The target is a WYL domain-containing protein from Nocardia cyriacigeorgica, possibly just one domain of it: MAFAALAACGDKPGAEPTKRLAEPHRLVAAGTRWYLIAFDNDRGDWRTFRLDRITTVHRTGVRVPARELPDGMNAAAWLTRSPRRTAGVRQARVLLHEPLTHAQHRLSAHQGILEPADDNTCLLTTYPDTPEYLAAQLAVLPIPYTLLDPPELAPLLRRLAERAMAALPDDH

The starting binder is a 116-residue nanobody: EVQLVESGGGLVQAGGSLRLSCAASGSISDLIIMGWYRQAPGKQRVVVASITRRGTAIYSNSVKGRFTISRDNAKNTVYLQMNSLKPEDTAVYYCWLKLRGRPAYWGQGTQVTVSS

This is the structural model for those sequences.
């Protein structure tokens, strides 16, 4: 059995908080942030809320039948598969040019999920975050890689590289 | 130097199939990954399917289950079998590859048009 809660949320910086009636489902840590996956009763759809943008919570005391995520998926799978209900959030997939066994010792666990690809490469899927944060995360990876998706990260990475080069003293 | 030549594009009705080929000339012994990107008019170029040196295939979600990537190592050729084509698959398809320590190489592109 689940319950509905009323929360005030700040969806954008500087905006007045929006009250929402929702059924909390799961808290999921991803990257450096926590997310609440909940069914938004006002919209009739599943939402992902950044926990740091929830300002107040009021438990209504109303008990409701528990809901399942679409297609019976668990919360981690739902969050990683498609965050399109959370504005401005993406996941990156990159092919690391090192074997899984080496990569897992050089990266921290909060950077994403590693899967083997072949004997000399592995696939990193980041946790969801803004494209700007993801570009910064990728720019400092200690392993050579190839960006597979999403395409909007490529110009962000290029701009970061250009700014870094422009900051260097002449002649070195 | 590596050159990539695509072939197999064309016009097909929705639900139909096409097979794209990309032949690589030159040495690709230090290959990391190769595959296919596509670009629809007014859109960004996006990955479709990739295959690693040892044959591990990686697909975008939009084509998984419909497209199959494969390689013929003897001919240095990569193939994209496209089944159950939809109008939203209409794009220029680009072959590409990445060698260790070098910028990526791109083909000229081949047009795929799927009519309803």
């Amino acid at each position: 059995m689940a319950f509905a809660a009323l929360a005030a949320c700040g969806d954008k910086p500087g905006a007045e908080p929006t009250k929402r009636l929702a059924e909390p489902h799961r808290l999921v840590a991803a990257g450096t942030r926590w997310y609440l996956i909940a069914f938004d009763n006002d919209r009739g759809d599943w939402r992902t809320f950044r926990l740091d943008r929830i300002t107040t919570v009021h438990r209504t005391g109303v008990r409701v039948p528990a809901r399942e995520l679409p297609d019976g998926m668990n919360a981690a799978a739902w969050l990683t598969r498609s965050p399109r209900r959370t504005a401005g959030v993406r996941q990156a997939r990159v092919l690391l040019h090192e074997p899984l066994t080496h990569a897992q010792h050089r990266l921290s666990a909060h950077q994403g999920i590693l899967e083997p690809a072949d004997d000399n490469t592995c696939l990193l899927t980041t946790y969801p975050d803004t494209p700007e944060y993801l570009a910064a995360q990728l720019a400092v990876l200690p392993i050579p890689y190839t960006l597979l998706d999403p395409p909007e990260l490529a110009p962000l990475l290029r701009r970061l590289a250009e700014r870094a080069m422009a900051a260097l003293p002449d002649d070195h | 130097e590596v050159q990539l030549v695509e072939s197999g594009g064309g016009l097909v009705q929705a639900g139909g199939s096409l097979r794209l080929s990309c032949a690589a000339s030159g040495s690709i012994s230090d290959l990391i990954i190769m595959g296919w990107y596509r670009q629809a008019p007014g859109k960004q170029r996006v990955v479709v399917a990739s295959i690693t040196r040892r044959g591990t295939a990686i697909y975008s979600n939009s084509v998984k289950g419909r497209f199959t990537i494969s390689r013929d190592n003897a001919k240095n050729t990569v193939y994209l079998q496209m089944n159950s084509l939809k109008p939203e698959d209409t794009a220029v398809y680009y072959c590409w590859l990445k060698l260790r320590g070098r910028p990526a190489y791109w083909g000229q592109g081949t047009q795929v048009t799927v009519s309803s």

The site is built mostly from strands. Target residues Leu95, Leu123 and Leu148 offer a hydrophobic surface, accompanied by the polar Arg93, Asp118 and Thr146, with His97 in a loop and Pro151 in a helix. The nanobody meets it with all three binding loops (CDRs) and part of its framework. Residues are numbered sequentially along each chain, not by an antibody scheme.

All structures and binding effects here are model predictions, so experiments might tell a different story. Each candidate makes its swaps in the working design, the best nanobody so far, and is compared with it.

Would I58D and Y59Q be worth keeping? In the binder's CDR2, Ile58 rests against target Leu148, while the backbone of Tyr59 hydrogen-bonds to target Arg93. No, predicted binding declines sharply, and no reliable bound arrangement emerges. Placing a charged aspartate against leucine is a plausible cost, though its effect can't be separated from that of Y59Q.

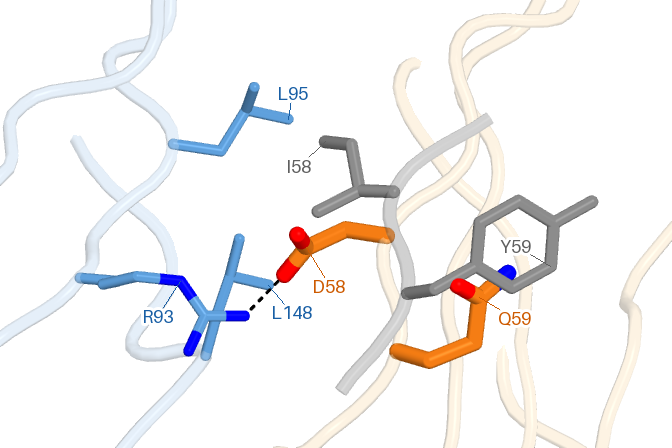
I58D and Y59Q near target Arg93, Leu95 and Leu148, with old side chains gray, new ones orange and target residues blue. The close-ups each come from a single predicted structure, whose polar contacts are dashed; the text goes by what most predictions agree on, which may be fewer bonds.

Are S50N and I58E deleterious to binding? Both CDR2 positions face target Leu148, which Ser50 only grazes and Ile58 presses against. Yes, the pair is predicted to be severely deleterious, and the nanobody can't be placed with confidence. Glutamate reaches farther than aspartate but may bring the same mismatch of charge and greasy surface.

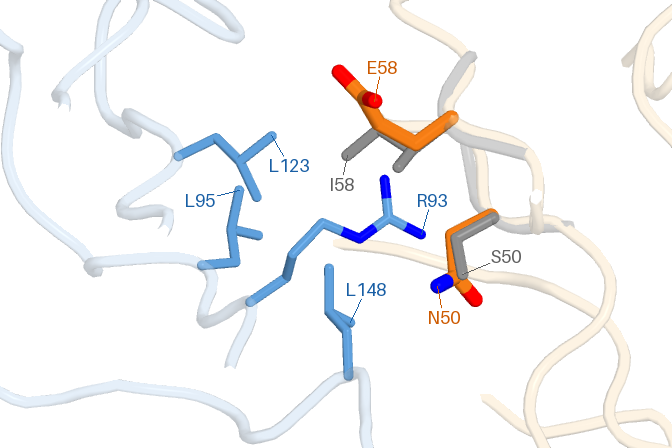
S50N and I58E, overlaid on the earlier pose, near target Leu95, Leu123 and Leu148.

Does binding drop with R54G and K98S? Arg54 in CDR2 lies against target Asp118 and Asp119, with a backbone hydrogen bond to the former and a salt bridge to the latter. Lys98 in CDR3 hardly reaches target His97 and Thr146. No, predicted binding climbs, and this becomes the working design.

Gly54 keeps the backbone bond, and Ser98 gains a hydrogen bond to target Thr146. Binder Thr52 shifts its packing from target Asp118 to Leu95. The salt bridges from binder positions 53 and 54 to Asp119 disappear, which suggests they are dispensable. Either swap could account for the gain.

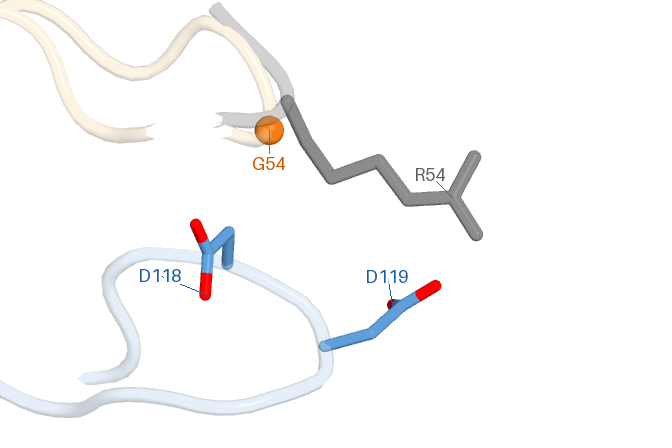
R54G beside target Asp118 and Asp119.

Should G54K and I58Q go into an affinity-maturation round? Binder Gly54 holds target Asp118 through its backbone, and Ile58 covers target Leu148. No, they are predicted to undermine binding badly, leaving no dependable pose. Lysine might seem a natural partner for the nearby aspartates, but any attraction apparently fails to offset the costs of this pair.

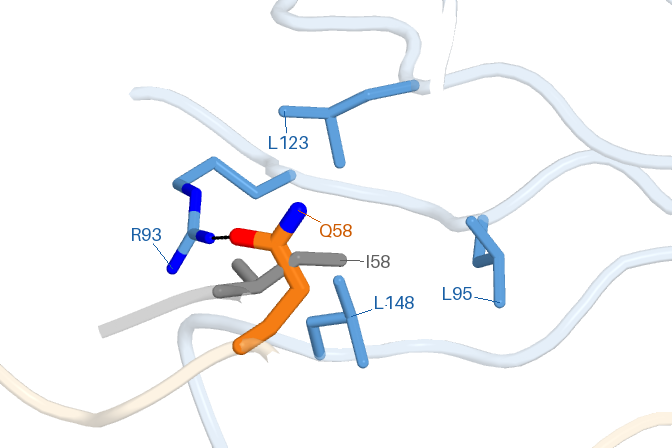
I58Q among target Arg93, Leu95, Leu123 and Leu148.

If T52K and R100Y were adopted, would binding benefit? Thr52 in CDR2 touches target Leu95 and hydrogen-bonds to Asp118, while Arg100 in CDR3 bonds to the backbone of target His97. No, computed binding falls steeply, with no trustworthy complex to inspect. One possibility is that a long lysine can't fit where the compact threonine sits.

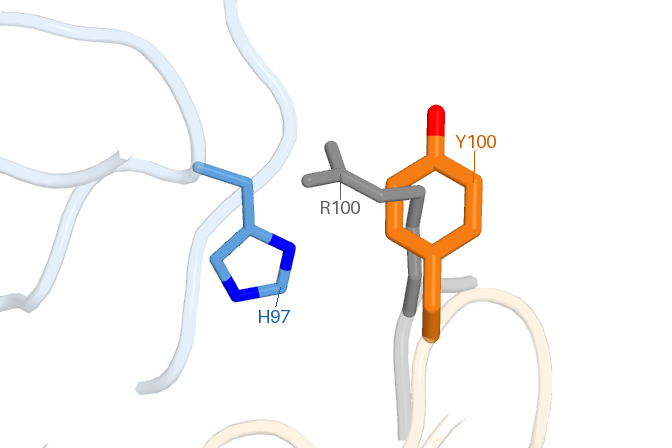
R100Y, overlaid on the earlier pose, beside target His97.

Do T56F and I58Q harm binding? Thr56 in CDR2 sits against target Ala117 and hydrogen-bonds to its backbone, and binder Ile58 leans on target Leu148. Yes, predicted binding is weaker. Phe56 packs against target Leu95 and Ala117 but gives up the hydrogen bond, while Gln58 still touches Leu148 and bonds to target Arg93. Elsewhere, binder Tyr37 and Tyr59 lose hydrogen bonds to Leu148 and Arg93 respectively, and binder Val47 leaves target Asp149. Those losses may outweigh the new contacts.

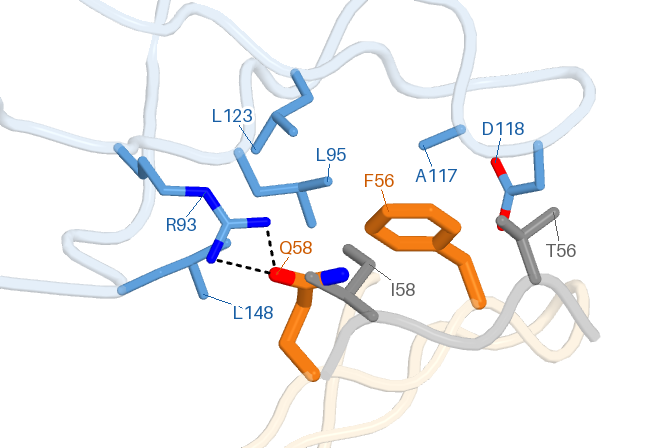
T56F and I58Q near target Arg93, Leu95, Ala117 and Leu148.

Take G54L with Y59R: does binding fall? Both original binder residues use backbone hydrogen bonds, Gly54 to target Asp118 and Tyr59 to target Arg93. Yes, it falls in the model. Leu54 rests on target Asp118 and Asp119, Arg59 scarcely meets Arg93, and neither backbone bond survives. Side chains can evidently matter even where the backbone makes the contact, and the two arginines may also repel each other.

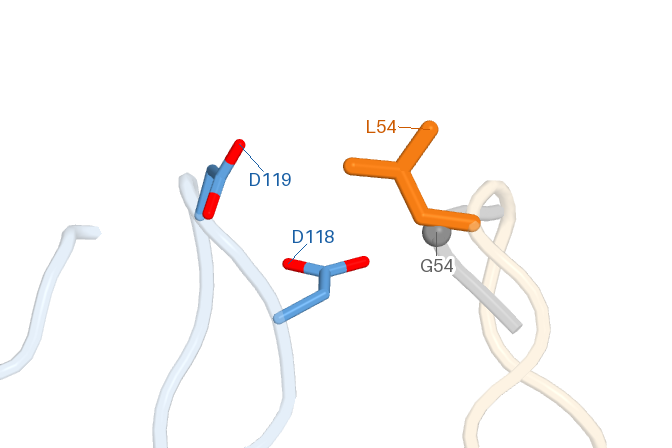
G54L beside target Asp118 and Asp119.

Do I32K and T52L belong in a maturation round? Ile32 in CDR1 lies against target His97, and binder Thr52 spans target Leu95 and Asp118. No, they are expected to weaken binding greatly, and the pose becomes uncertain. Leucine has no hydroxyl to offer Asp118, and lysine puts a charge at a packing contact, so either could be responsible.

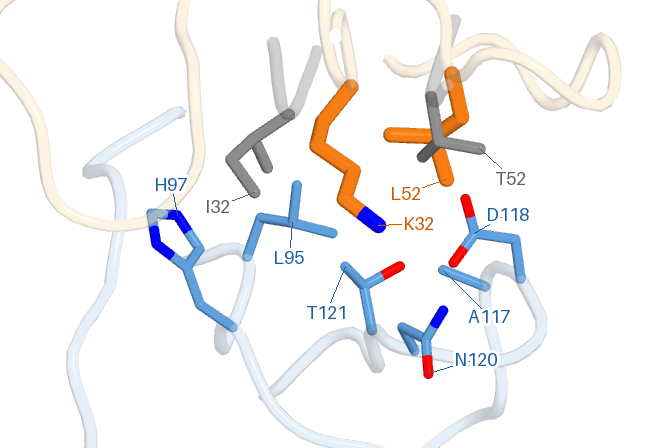
I32K and T52L near target Leu95, His97 and Asp118.

Would I58V and Y59W be worth adopting? Binder Ile58 contacts target Leu148, next to the backbone bond from Tyr59 to target Arg93. No, predicted binding declines heavily, and no convincing pose is found. Both swaps look conservative, but a shorter valine may leave a gap, or a bulkier tryptophan may displace the backbone.

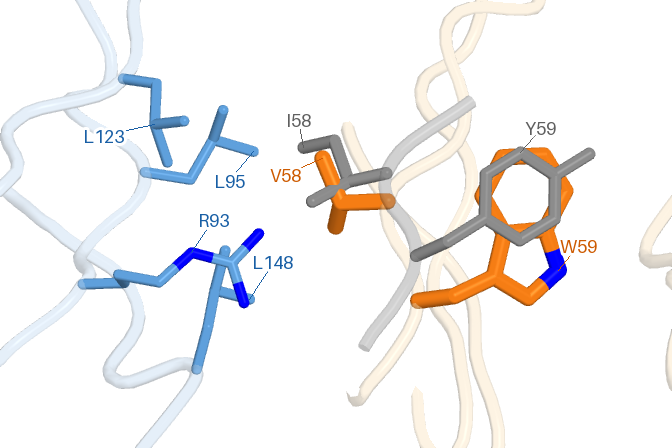
I58V and Y59W near target Arg93, Leu123 and Leu148.

Is I58P with S98T detrimental? Binder Ile58 supplies packing against target Leu148, and binder Ser98 hydrogen-bonds to target Thr146. Yes, strongly so in the prediction, which settles on no clear placement. Threonine retains a hydroxyl, so proline, which constrains the backbone and removes its amide hydrogen, is the likelier cause, though this pair can't establish that.

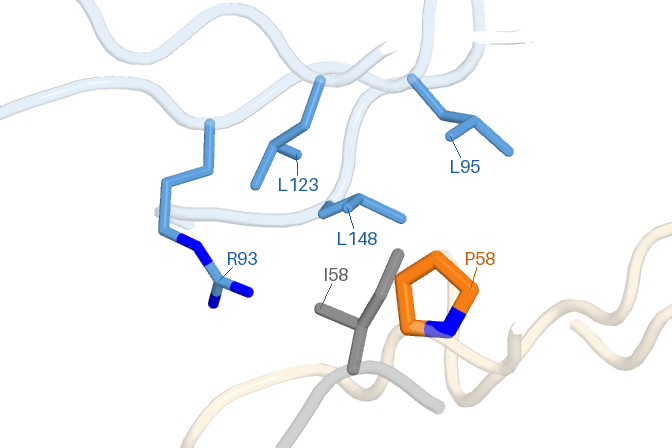
I58P among target Arg93, Leu95, Leu123 and Leu148.

With G54D and R100N, does binding drop? Binder Gly54 bonds to target Asp118, and binder Arg100 to the backbone of target His97. Yes, modelled binding drops a long way, and the interface is too uncertain to read. An aspartate next to target Asp118 and Asp119 would plausibly be repelled.

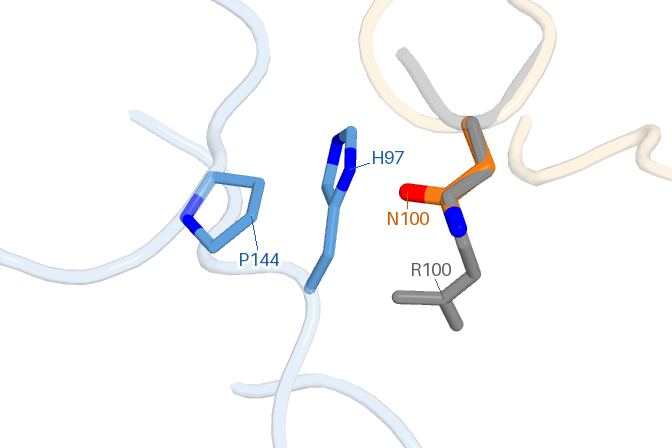
R100N, overlaid on the earlier pose, near target His97 and Pro144.

Should S98H and R100K go forward? In CDR3, Ser98 hydrogen-bonds to target Thr146 and Arg100 to the backbone of target His97. Yes, they boost predicted binding, and both enter the working design.

His98 keeps the bond to Thr146 and also packs against it, as binder Ile33 now does. Lys100 makes no lasting contact with the target, so the arginine's bond appears unnecessary. A snugger fit around Thr146 is a reasonable explanation, although neither swap is tested alone.

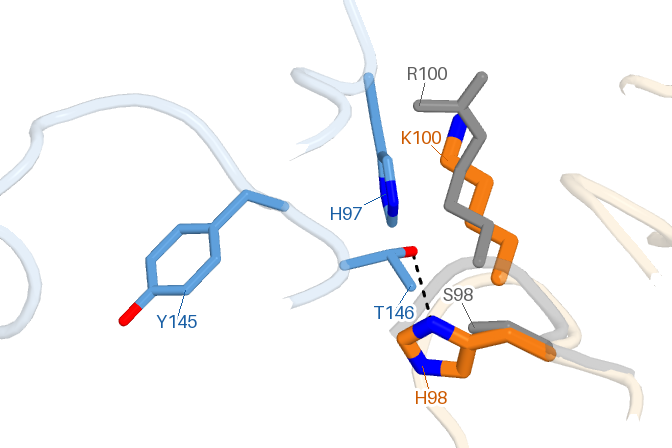
S98H and R100K near target His97, Tyr145 and Thr146.

Would S50T on its own be worth keeping? Binder Ser50 makes only glancing contact with target Leu148. Yes, computed binding improves, and the working design takes the swap. Thr50 touches Leu148 just as lightly, so the contacts don't explain the gain. Threonine's preference for strand geometry might help steady CDR2.

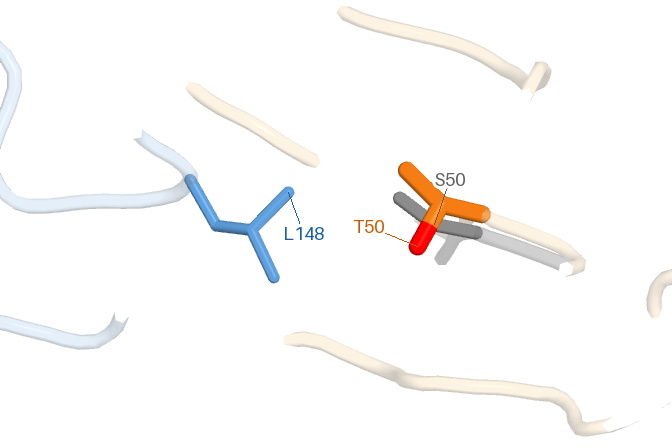
S50T beside target Leu148.

Is H98R deleterious? Binder His98 both hydrogen-bonds to target Thr146 and nestles against it. Yes, predicted binding suffers. Arg98 keeps the bond but loses the packing. Binder Ile33 also parts from Thr146, and framework Tyr37 loses its bond to the backbone of target Leu147. The compact ring seems to fit here in a way that a long, flexible side chain does not.

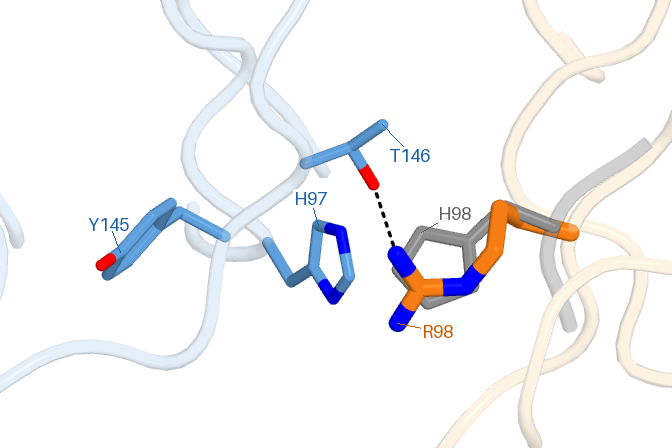
H98R near target His97, Tyr145 and Thr146.

Consider I32F with G54D: does binding weaken? Binder Ile32 rests on target His97, and the Gly54 backbone engages target Asp118. Yes, it is predicted to weaken drastically, with no credible pose. G54D has now fared poorly with different partners, which fits charge repulsion, but crowding by phenylalanine could contribute too.

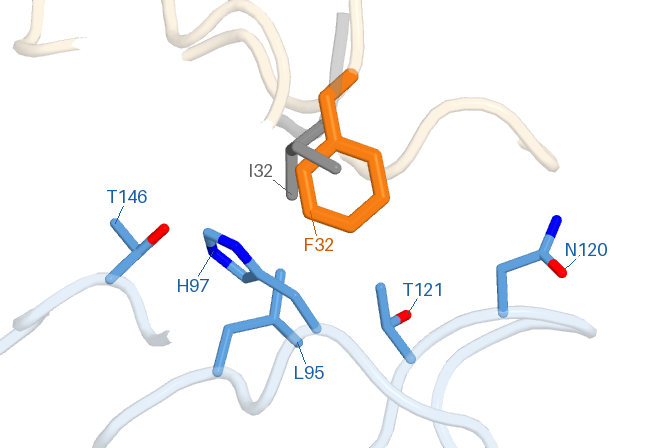
I32F, overlaid on the earlier pose, near target Leu95, His97 and Thr146.

Should I58Y be included in affinity maturation? The binder's isoleucine sits against target Leu148. No, it severely undermines modelled binding. Tyr58 actually reaches more of the target, touching Leu95, Leu123 and Leu148. Binder Gln44 also gains a bond to the backbone of target Pro151, and binder His98 meets target His97. However, framework Val47 loses contact with target Leu148 and Asp149. The large ring may prop the framework away from the target, a reminder that added contacts need not mean a better fit.

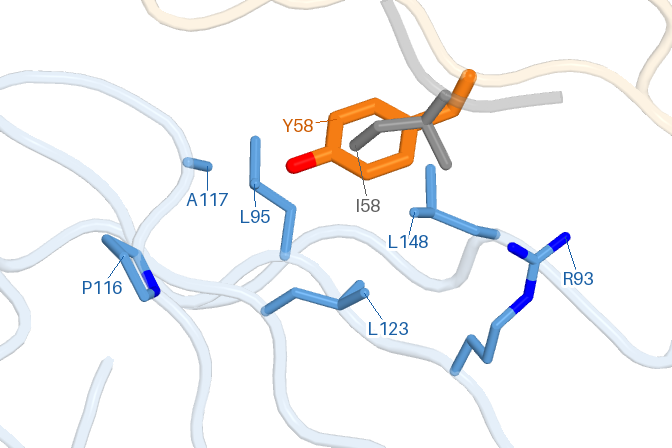
I58Y among target Arg93, Leu95, Leu123 and Leu148.

If T52I were adopted, would it earn its place? Binder Thr52 touches target Leu95 while hydrogen-bonding to Asp118. No, predicted binding declines sharply. Ile52 packs against both residues but can't make the bond, and binder Thr56 loses its packing on target Ala117. This points to the hydroxyl as important, probably because covering a carboxylate without giving it a partner is costly.

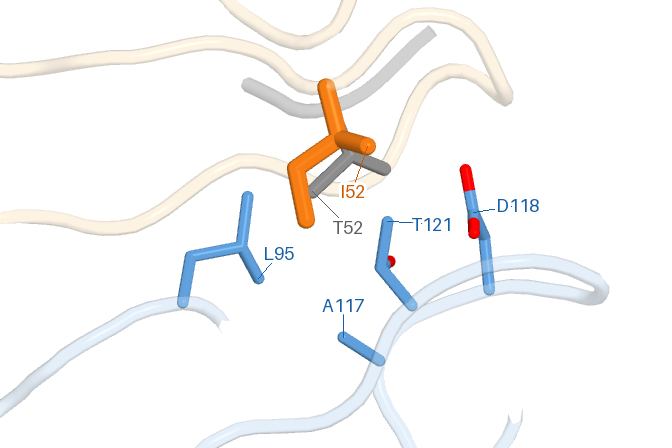
T52I near target Leu95, Ala117 and Asp118.

Is T52S harmful to binding? It removes just a methyl group from the binder threonine that contacts target Leu95 and Asp118. Yes, it is predicted to be very harmful. Ser52 bonds to Asp118 and lies against it, but lets go of Leu95, and the nanobody shifts. Framework Gln44 moves from target Pro151 to Ala154, Pro155 and Arg158, while binder Ile33 loses target Thr146 and binder Tyr37 its bond to target Leu147. The hydroxyl alone appears insufficient to hold the pose.

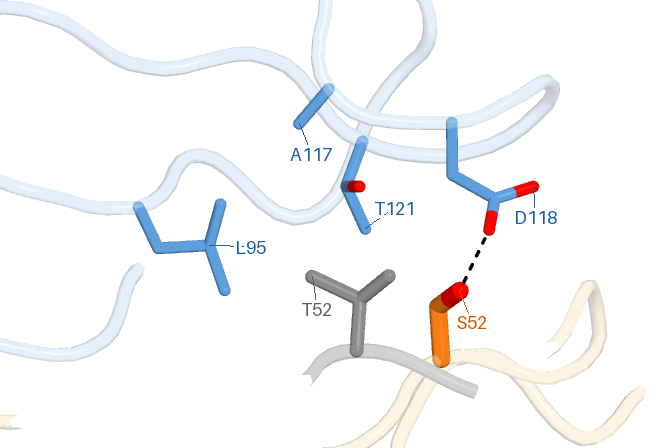
T52S near target Leu95, Ala117 and Asp118.

The best design overall is the working design reached with S50T. It differs from the start by S50T, R54G, K98H and R100K, has a confidently modelled interface, and is predicted to bind far better: EVQLVESGGGLVQAGGSLRLSCAASGSISDLIIMGWYRQAPGKQRVVVATITRGGTAIYSNSVKGRFTISRDNAKNTVYLQMNSLKPEDTAVYYCWLHLKGRPAYWGQGTQVTVSS

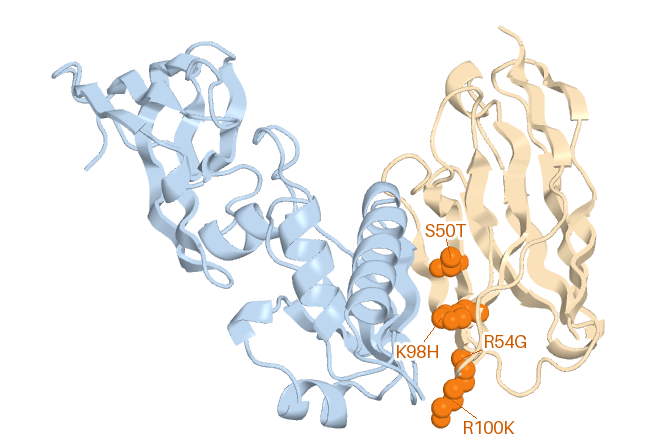
The final complex, with the target pale blue, the binder pale orange and side chains that differ from the start as orange spheres.

For this target, the predictions favor a closely fitted CDR2. Binder position 52 is best served by threonine, which can both pack against target Leu95 and hydrogen-bond to Asp118. Position 58 favors isoleucine against target Leu148: every candidate that replaces it does worse, although only tyrosine is tested alone. Threonine is preferred to serine at position 50. Binder Gly54, Thr56 and Tyr59 supply hydrogen bonds to target Asp118, Ala117 and Arg93 and look worth retaining, on the weaker evidence of paired swaps.

In CDR3, the predictions favor histidine at position 98, which joins binder Trp96 against target Thr146, while position 100 needs no steady contact. The binder's Ile32 and Ile33 add nonpolar packing from CDR1, and its framework residues Tyr37, Gln44, Val46 and Val47 hold the target stretch from Leu147 to Pro151. The changes to avoid, by these predictions, are charge or extra bulk at 58, an acidic residue at 54, arginine in place of histidine at 98, and anything at 52 that does only one of threonine's two jobs.